The target was the bacterial large ribosomal subunit protein uL29.

Target sequence: MKAAEIRNYSDEELKKLLLEKKKQLMDMRFQHAMGQLRNTAQIKEVRRDIARIRTILRERELGIRR

Starting nanobody, numbered sequentially rather than by an antibody scheme: QVQLQESGGGLVQPGGSLRLSCAASGLTYPILFMSWYRQAPGKERELVATTMREPDVTQYADSVKGRFTISRDNAKNTVSLQMNSLKPEDTAVYYCNLVLDVPGGEEDYWGQGTQVTVSS

Predicted structure:
């Protein structure tokens, strides 16, 4: 996901999306360990999405809080 | 410094049970998930079970489903693996794996391993 797409989500939507992405990361690592994940680039993309969501949530806390 | 202390391995007869435990200390970041892996002689390390708290998810390798149970004690940062109906093919060194939620993504930490031997 691009940063512009992520910025369209509310704080609550982003927190939910973050949990979904973390679960997705665990699932992919499990599948990779079982030899069932063909495209490891998917793991990288999920990692990048997690990092971007955290960054945007932190920006909102610092700039939007109160 | 992050440290993992594994315990509970040993020698058991087929059909027997063991409980492995892994305690984490020195944590500087939140835990994403915790896992048990195993490695038998001459084989690659394989994932046995994994669990995370939020969301609450647990997964098992097909070879251990119904026989092994992973559990967590969040207050002690401890993960356990109850192994029932043990078979000779479960013989391996079992490793605790801890994945931390760090600013750059995730970081893996590994225990030193505990030997499980299932032999008649």
């Amino acid at each position: 996901m691009k940063a512009a797409e992520i910025r369209n989500y509310s704080d609550e939507e982003l927190k939910k999306l973050l949990l979904e992405k973390k679960k997705q990361l665990m699932d992919m690592r499990f599948q990779h360990a079982m030899g069932q994940l063909r495209n490891t680039a998917q793991i990288k993309e999920v990692r990048r999405d997690i990092a971007r969501i955290r960054t945007i949530l932190r920006e909102r806390e610092l700039g939007i809080r109160r | 410094q992050v440290q993992l202390q594994e315990s509970g391995g040993g020698l058991v007869q087929p059909g027997g049970s063991l409980r492995l435990s892994c305690a984490a200390s020195g944590l500087t970041y939140p835990i994403l998930f915790m896992s048990w892996y195993r490695q038998a002689p001459g084989k690659e390390r394989e994932l046995v079970a994994t669990t995370m708290r939020e969301p609450d998810v647990t997964q098992y390798a097909d070879s251990v489903k119904g026989r092994f149970t992973i559990s967590r004690d969040n207050a002690k940062n401890t993960v356990s693996l109850q192994m029932n109906s043990l078979k000779p093919e479960d013989t391996a060194v079992y490793y605790c794996n801890l994945v931390l939620d760090v600013p750059g993504g995730e970081e893996d930490y590994w225990g030193q391993g505990t030997q499980v031997t299932v032999s008649s």

All structures and outcomes described here were computed from a structural model and remain unverified by measurement.

## Mutant 1: T50I

In the binder's CDR2, T50 rested against target M26 and F30. The complex bearing T50I was predicted to be about as tight as the starting one, so the replacement was not kept.

I50 touched only M26. Binder F33 gained contact with target L25, while binder A61 left target M34. The more hydrophobic side chain apparently redistributed the packing without improving it.

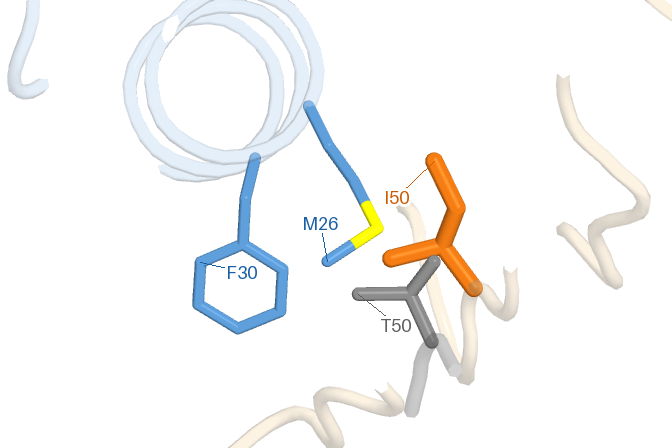
T50I beside target M26 and F30, with the old side chain in gray, the new one in orange and target residues in blue. These views use one predicted model apiece and draw its polar contacts as dashes; some don't hold up in repeat predictions, and the text doesn't count them.

## Mutant 2: D101P

D101, in the binder's CDR3, formed salt bridges with target K22 and R54. Once D101P was introduced, the modelled interaction stayed about as strong, and the starting design remained the current lead.

Proline cannot form salt bridges, which hinted that those of D101 were dispensable. The mutant's pose was too uncertain to confirm this.

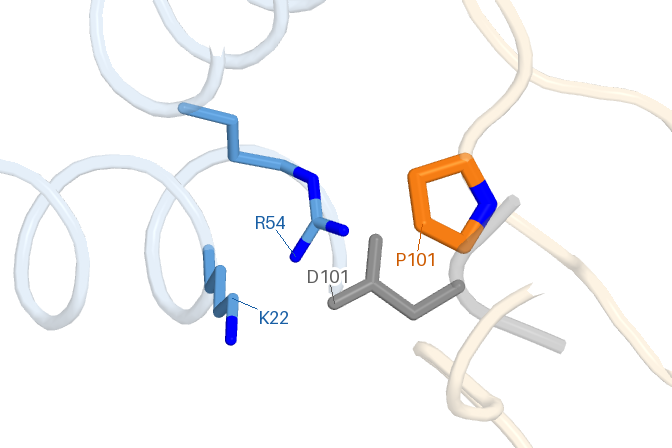
D101P with target K22 and R54.

## Mutant 3: L32I

The binder's CDR1 residue L32 lay against target K22. With L32I in the sequence, predicted affinity was lower, and the mutant was dropped.

No reliable pose emerged. Isoleucine is as large as leucine but branches closer to the backbone, so shape may have been the problem.

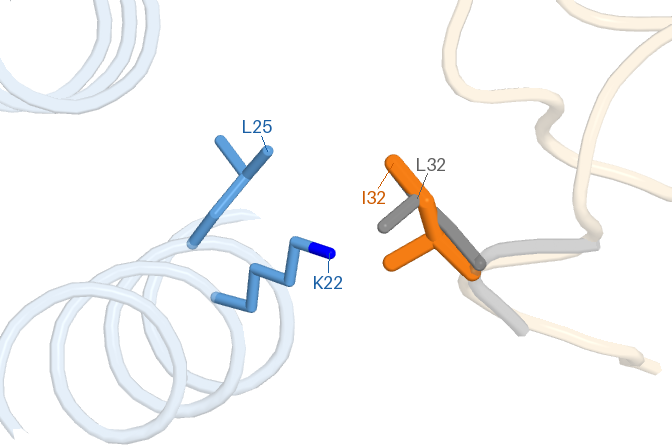
L32I laid onto the earlier design's pose, with target K22 and L25.

## Mutant 4: E106Y

E106, in the binder's CDR3, paired with target R29 and R47 and also packed against the latter. With E106Y, the binder was expected to grip the target about as well as before, and the current lead stayed.

Tyrosine gives up the negative charge but can stack against arginine. Without a dependable pose, it was unclear whether any such exchange occurred.

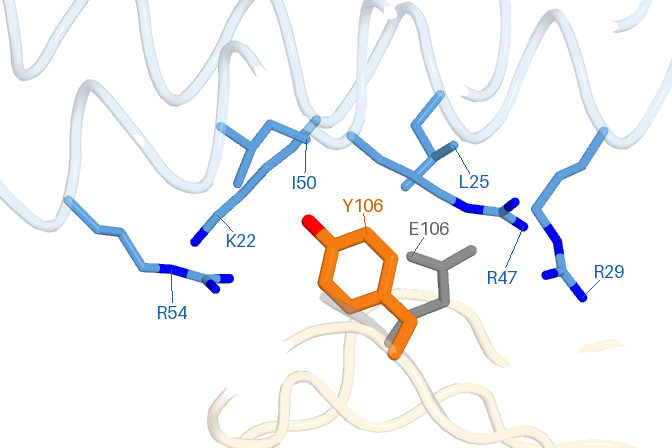
E106Y laid onto the earlier design's pose, with target K22, L25, R29, R47, I50 and R54.

## Mutant 5: L32M

L32M altered the CDR1 leucine that met target K22. Compared with the current lead, it produced roughly equivalent predicted binding and was not adopted.

M32 only grazed target L25, while binder F33 gained L25 and binder A61 lost target M34. Flexible methionine, unbranched near the backbone like leucine, perhaps fitted more easily than isoleucine.

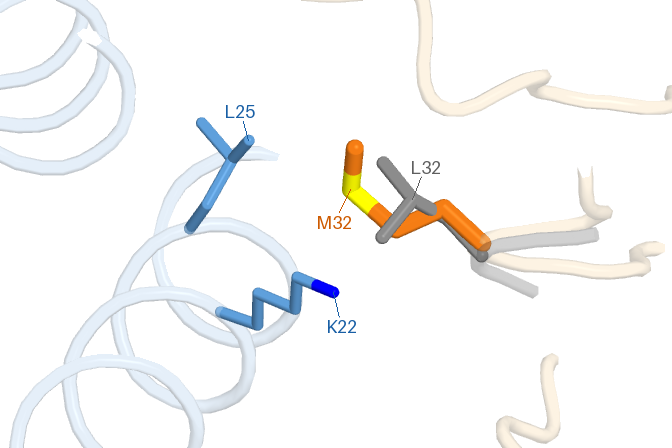
L32M with target K22 and L25.

## Mutant 6: D101A

D101A removed the binder carboxylate that bridged target K22 and R54. Relative to the current lead, computed binding was essentially unchanged, and the aspartate stayed.

The pose was again uncertain. Since neither alanine nor proline carried a clear penalty, the aspartate may have contributed little, as often happens when water competes for a salt bridge.

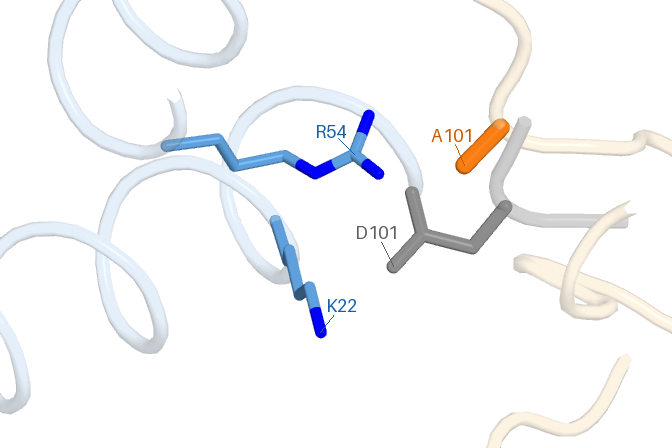
D101A with target K22 and R54.

## Mutant 7: D101E

D101E lengthened the acidic binder residue facing target K22 and R54. The resulting complex was predicted to be tighter, and this mutant became the current lead.

E101 kept both salt bridges and also packed against R54, while binder F33 gained target L25. The extra methylene probably let the side chain lie along the arginine and pair more comfortably. That would explain why glutamate helped although losing aspartate had cost little.

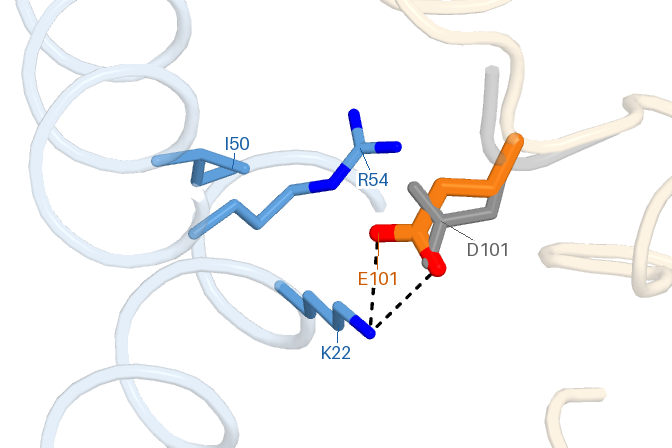
D101E with target K22, I50 and R54.

## Mutant 8: Q59W

In the binder's CDR2, Q59 hydrogen-bonded to target D27 and touched M26 and F30. Once Q59W was introduced, the predicted interaction weakened greatly, and the replacement was discarded.

The mutant could not be placed with confidence. A bulky indole may have crowded this site and failed to reproduce the amide's hydrogen bond.

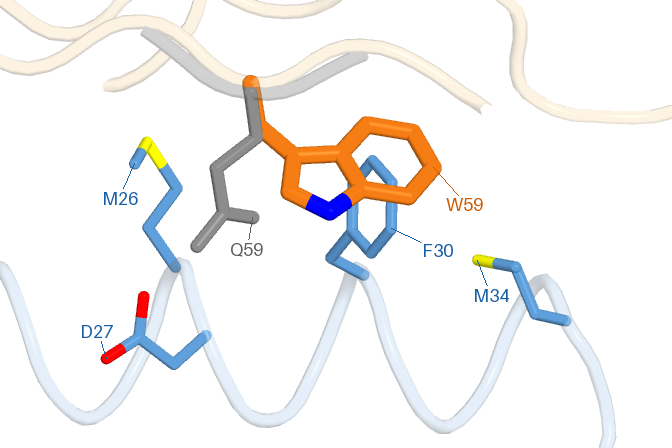
Q59W laid onto the earlier design's pose, with target M26, D27, F30 and M34.

## Mutant 9: P103N

The binder's CDR3 residue P103 made no lasting contact with the target. With P103N in place, expected affinity fell, so proline was retained.

N103 found no steady partner either. Binder V102 lost its backbone hydrogen bond to target R54, and binder M52 lost target K23. Proline restricts the backbone and may have held the loop in a useful shape.

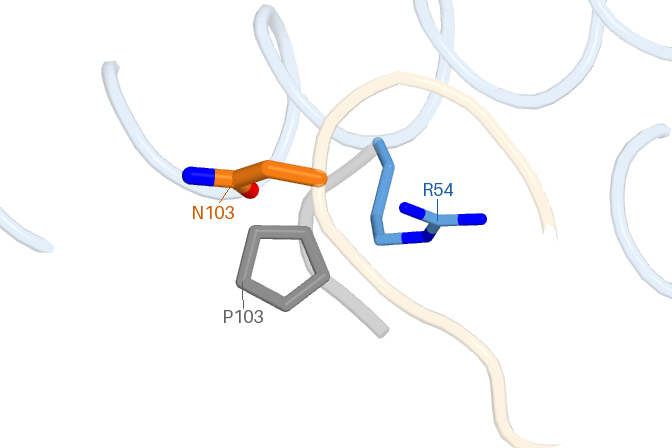
P103N with target R54.

## Mutant 10: V57L

V57, in the binder's CDR2, sat against target K23 and M26. With V57L, the modelled binder gripped the target less well and was set aside.

L57 touched the same residues, but binder M52 lost K23, even as binder Y37 gained a hydrogen bond to target R29. The longer side chain possibly displaced its neighbor in an already filled space.

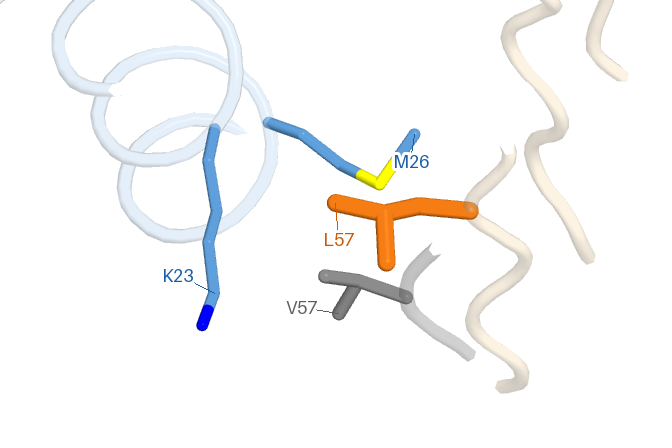
V57L with target K23 and M26.

## Mutant 11: D108Q

The binder's CDR3 residue D108 formed a salt bridge with target R29. D108Q produced looser predicted binding than the current lead and was not carried forward.

Its pose was unresolved. Glutamine is both neutral and longer than aspartate, so either difference could have mattered.

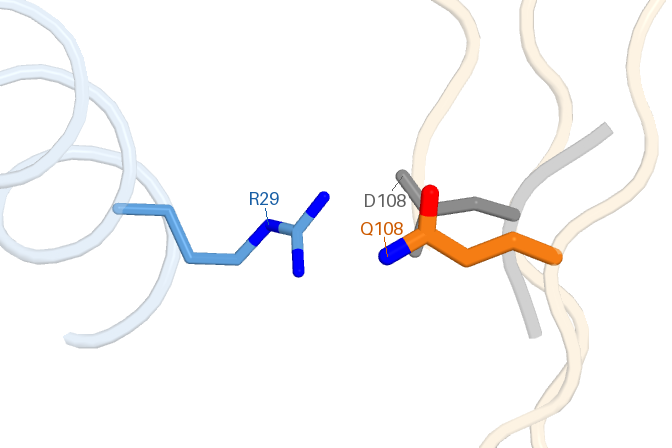
D108Q with target R29.

## Mutant 12: D108N

D108N neutralized the same binder partner of target R29 while preserving its size. Computed binding deteriorated, and the current lead was unchanged.

N108 had no stable target contact. Binder E106 also lost its bridge to R29, V102 its backbone bond to target R54, and V57 its contact with target K23, although binder Y37 gained a hydrogen bond to R29. Both amides pointed to a need for negative charge here.

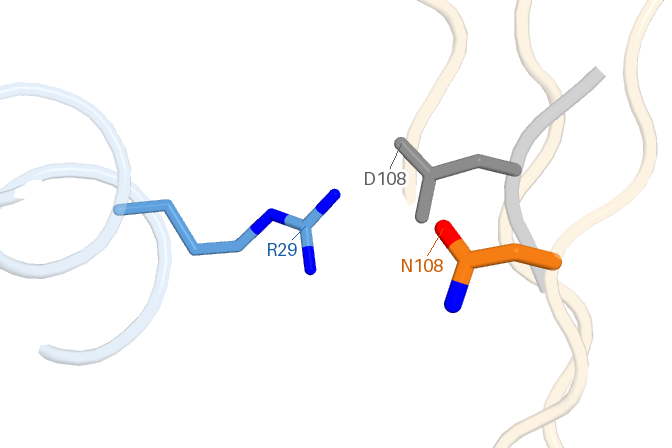
D108N with target R29.

## Mutant 13: E54L

E54, in the binder's CDR2, only brushed target L19. The complex bearing E54L was predicted to be looser, so glutamate stayed.

L54 brushed L19 just as lightly, and the contacts did not explain the loss. An acid may simply have suited this lysine-rich stretch of the target better.

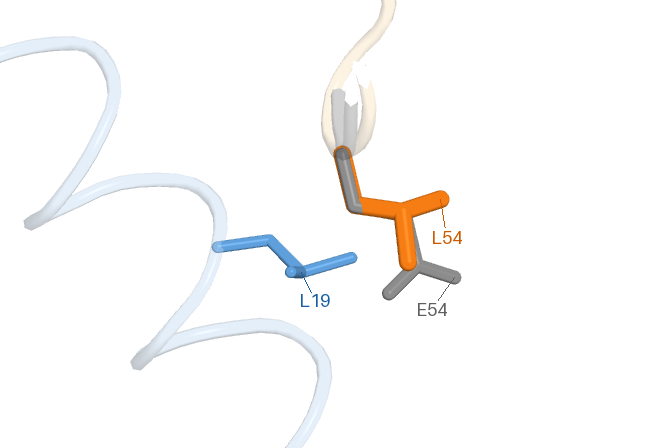
E54L with target L19.

## Mutant 14: V99E

The binder's CDR3 residue V99 made marginal contact with target R29. Once V99E was introduced, the modelled interaction weakened, and the mutant was dropped.

E99 packed against target R47 and formed a salt bridge with it. Binder Y37 gained a hydrogen bond to R29, and binder P55 reached target K22. However, binder E106 and D108 lost their bridges to R29, and binder V102 its backbone bond to target R54. The added acid seemed to disrupt more than it contributed.

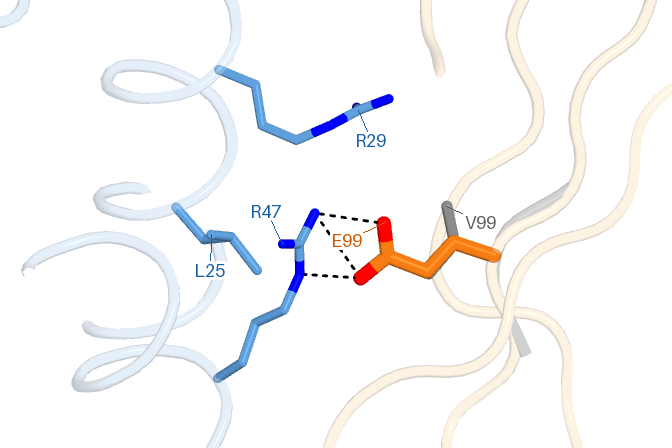
V99E, with the old binder laid onto the new pose, beside target L25, R29 and R47.

## Mutant 15: T58S

T58, in the binder's CDR2, had no persistent target contact. With T58S in the sequence, predicted affinity rose, and the current lead became D101E+T58S.

S58 did not engage the target either, so the contacts offered no explanation. An indirect effect on the neighboring binder residues V57 and Q59 was conceivable.

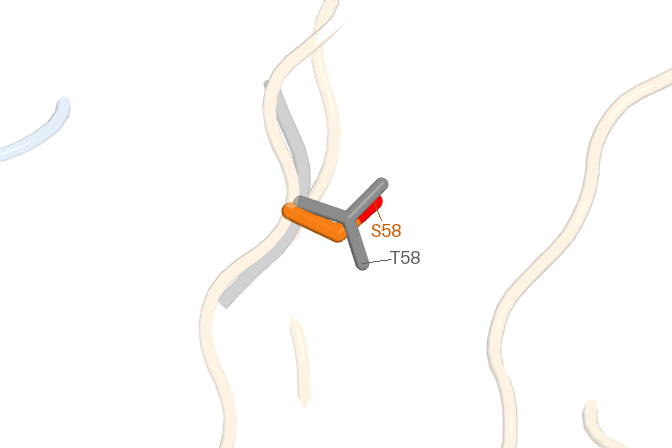
T58S, with no target residue close enough to be drawn.

## Mutant 16: M52L

In the binder's CDR2, M52 packed against target K22, K23 and M26. With M52L, the binder was expected to grip the target far less well, and methionine was kept.

L52 reached the same residues, but binder P55 lost K23. That small change hardly accounted for so large a drop. Branched leucine may have fitted poorly where the slender methionine could bend.

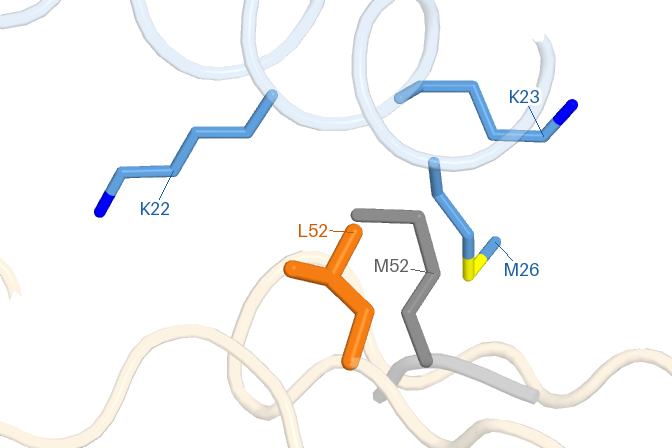
M52L with target K22, K23 and M26.

## Mutant 17: V102T

V102, in the binder's CDR3, was only lightly touching target R54. V102T produced about the same computed binding as the current lead and was not adopted.

T102 touched R54 just as faintly. Exchanging a methyl for a hydroxyl probably mattered little in a side chain so weakly engaged.

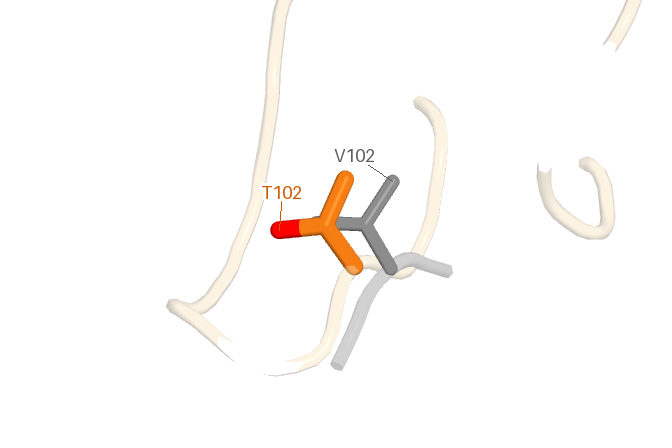
V102T, with no target residue close enough to be drawn.

## Mutant 18: P55L

The binder's CDR2 residue P55 rested on target L19 and K23. With P55L, predicted binding improved greatly, and the current lead became D101E+T58S+P55L.

L55 packed against L19 alone, but other contacts shifted. Binder E54 left L19 for a salt bridge with target K22, binder F33 gained K22, and binder L47 gained target M34. Meanwhile, binder Q59 lost target M26, and binder E101 lost its bridge to target R54. Leucine plausibly gave L19 a better hydrophobic partner, while removing proline let the loop settle differently.

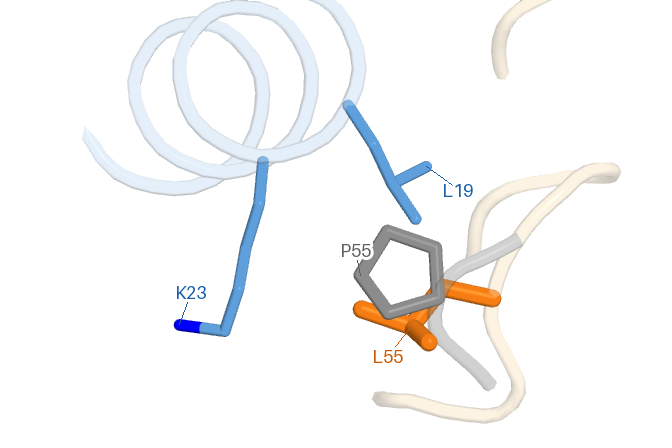
P55L with target L19 and K23.

## Mutant 19: L32H

Binder L32 still lay against target K22. The complex bearing L32H was predicted to be much looser than with the current lead, and the replacement was rejected.

H32 kept the K22 contact, and binder E101 regained its bridge to target R54, so the contacts did not explain the drop. Together with isoleucine and methionine, the rigid, polar ring suggested that this position needed a nonpolar side chain of suitable shape.

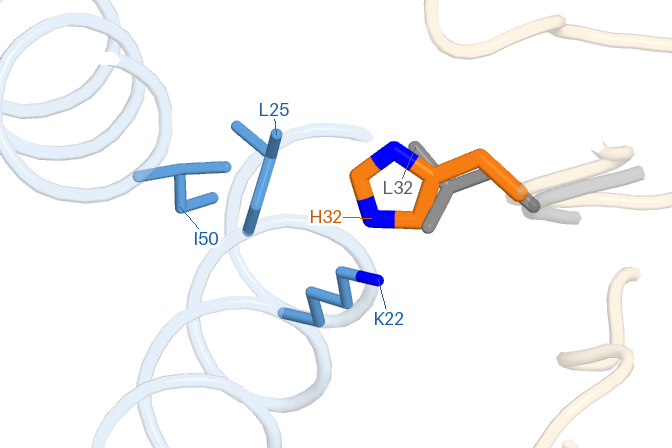
L32H with target K22, L25 and I50.

## The resulting design

The best design was P55L+T58S+D101E. It had a confidently modelled interface and was predicted to bind far better than the starting nanobody.

Final sequence: QVQLQESGGGLVQPGGSLRLSCAASGLTYPILFMSWYRQAPGKERELVATTMRELDVSQYADSVKGRFTISRDNAKNTVSLQMNSLKPEDTAVYYCNLVLEVPGGEEDYWGQGTQVTVSS

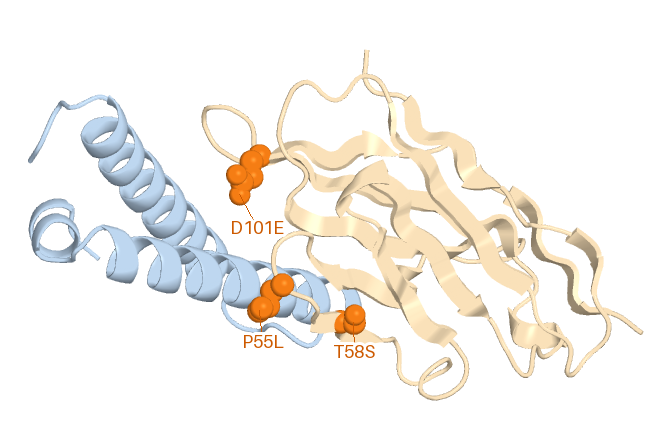
The whole final complex, with the target in pale blue, the binder in pale orange and the side chains that differ from the start as orange spheres.

## What the predictions favored

On the target's helical surface from L19 to M34, the predictions favored closely fitted nonpolar side chains. Binder F33, L47, T50, M52 and V57 covered the patch around target M26 and F30, while binder L32 met target K22. Leucine at binder position 55, facing target L19, gave the largest gain. Binder Q59 supplied a hydrogen bond to target D27.

Around that patch, the target's basic residues favored well-placed acids: binder E54 and E101 for K22, E106 for R29 and R47, and D108 for R29. The evidence was clearest for negative charge at 108 and for glutamate at 101, which also packed against target R54. Away from direct contact, the binder fared better with serine at 58 and proline at 103.

The predictions argued against added bulk at binder positions 57 and 59, leucine at 52 or 54, isoleucine or histidine at 32, neutral amides at 108, and an extra acid at 99 that disturbed existing salt bridges.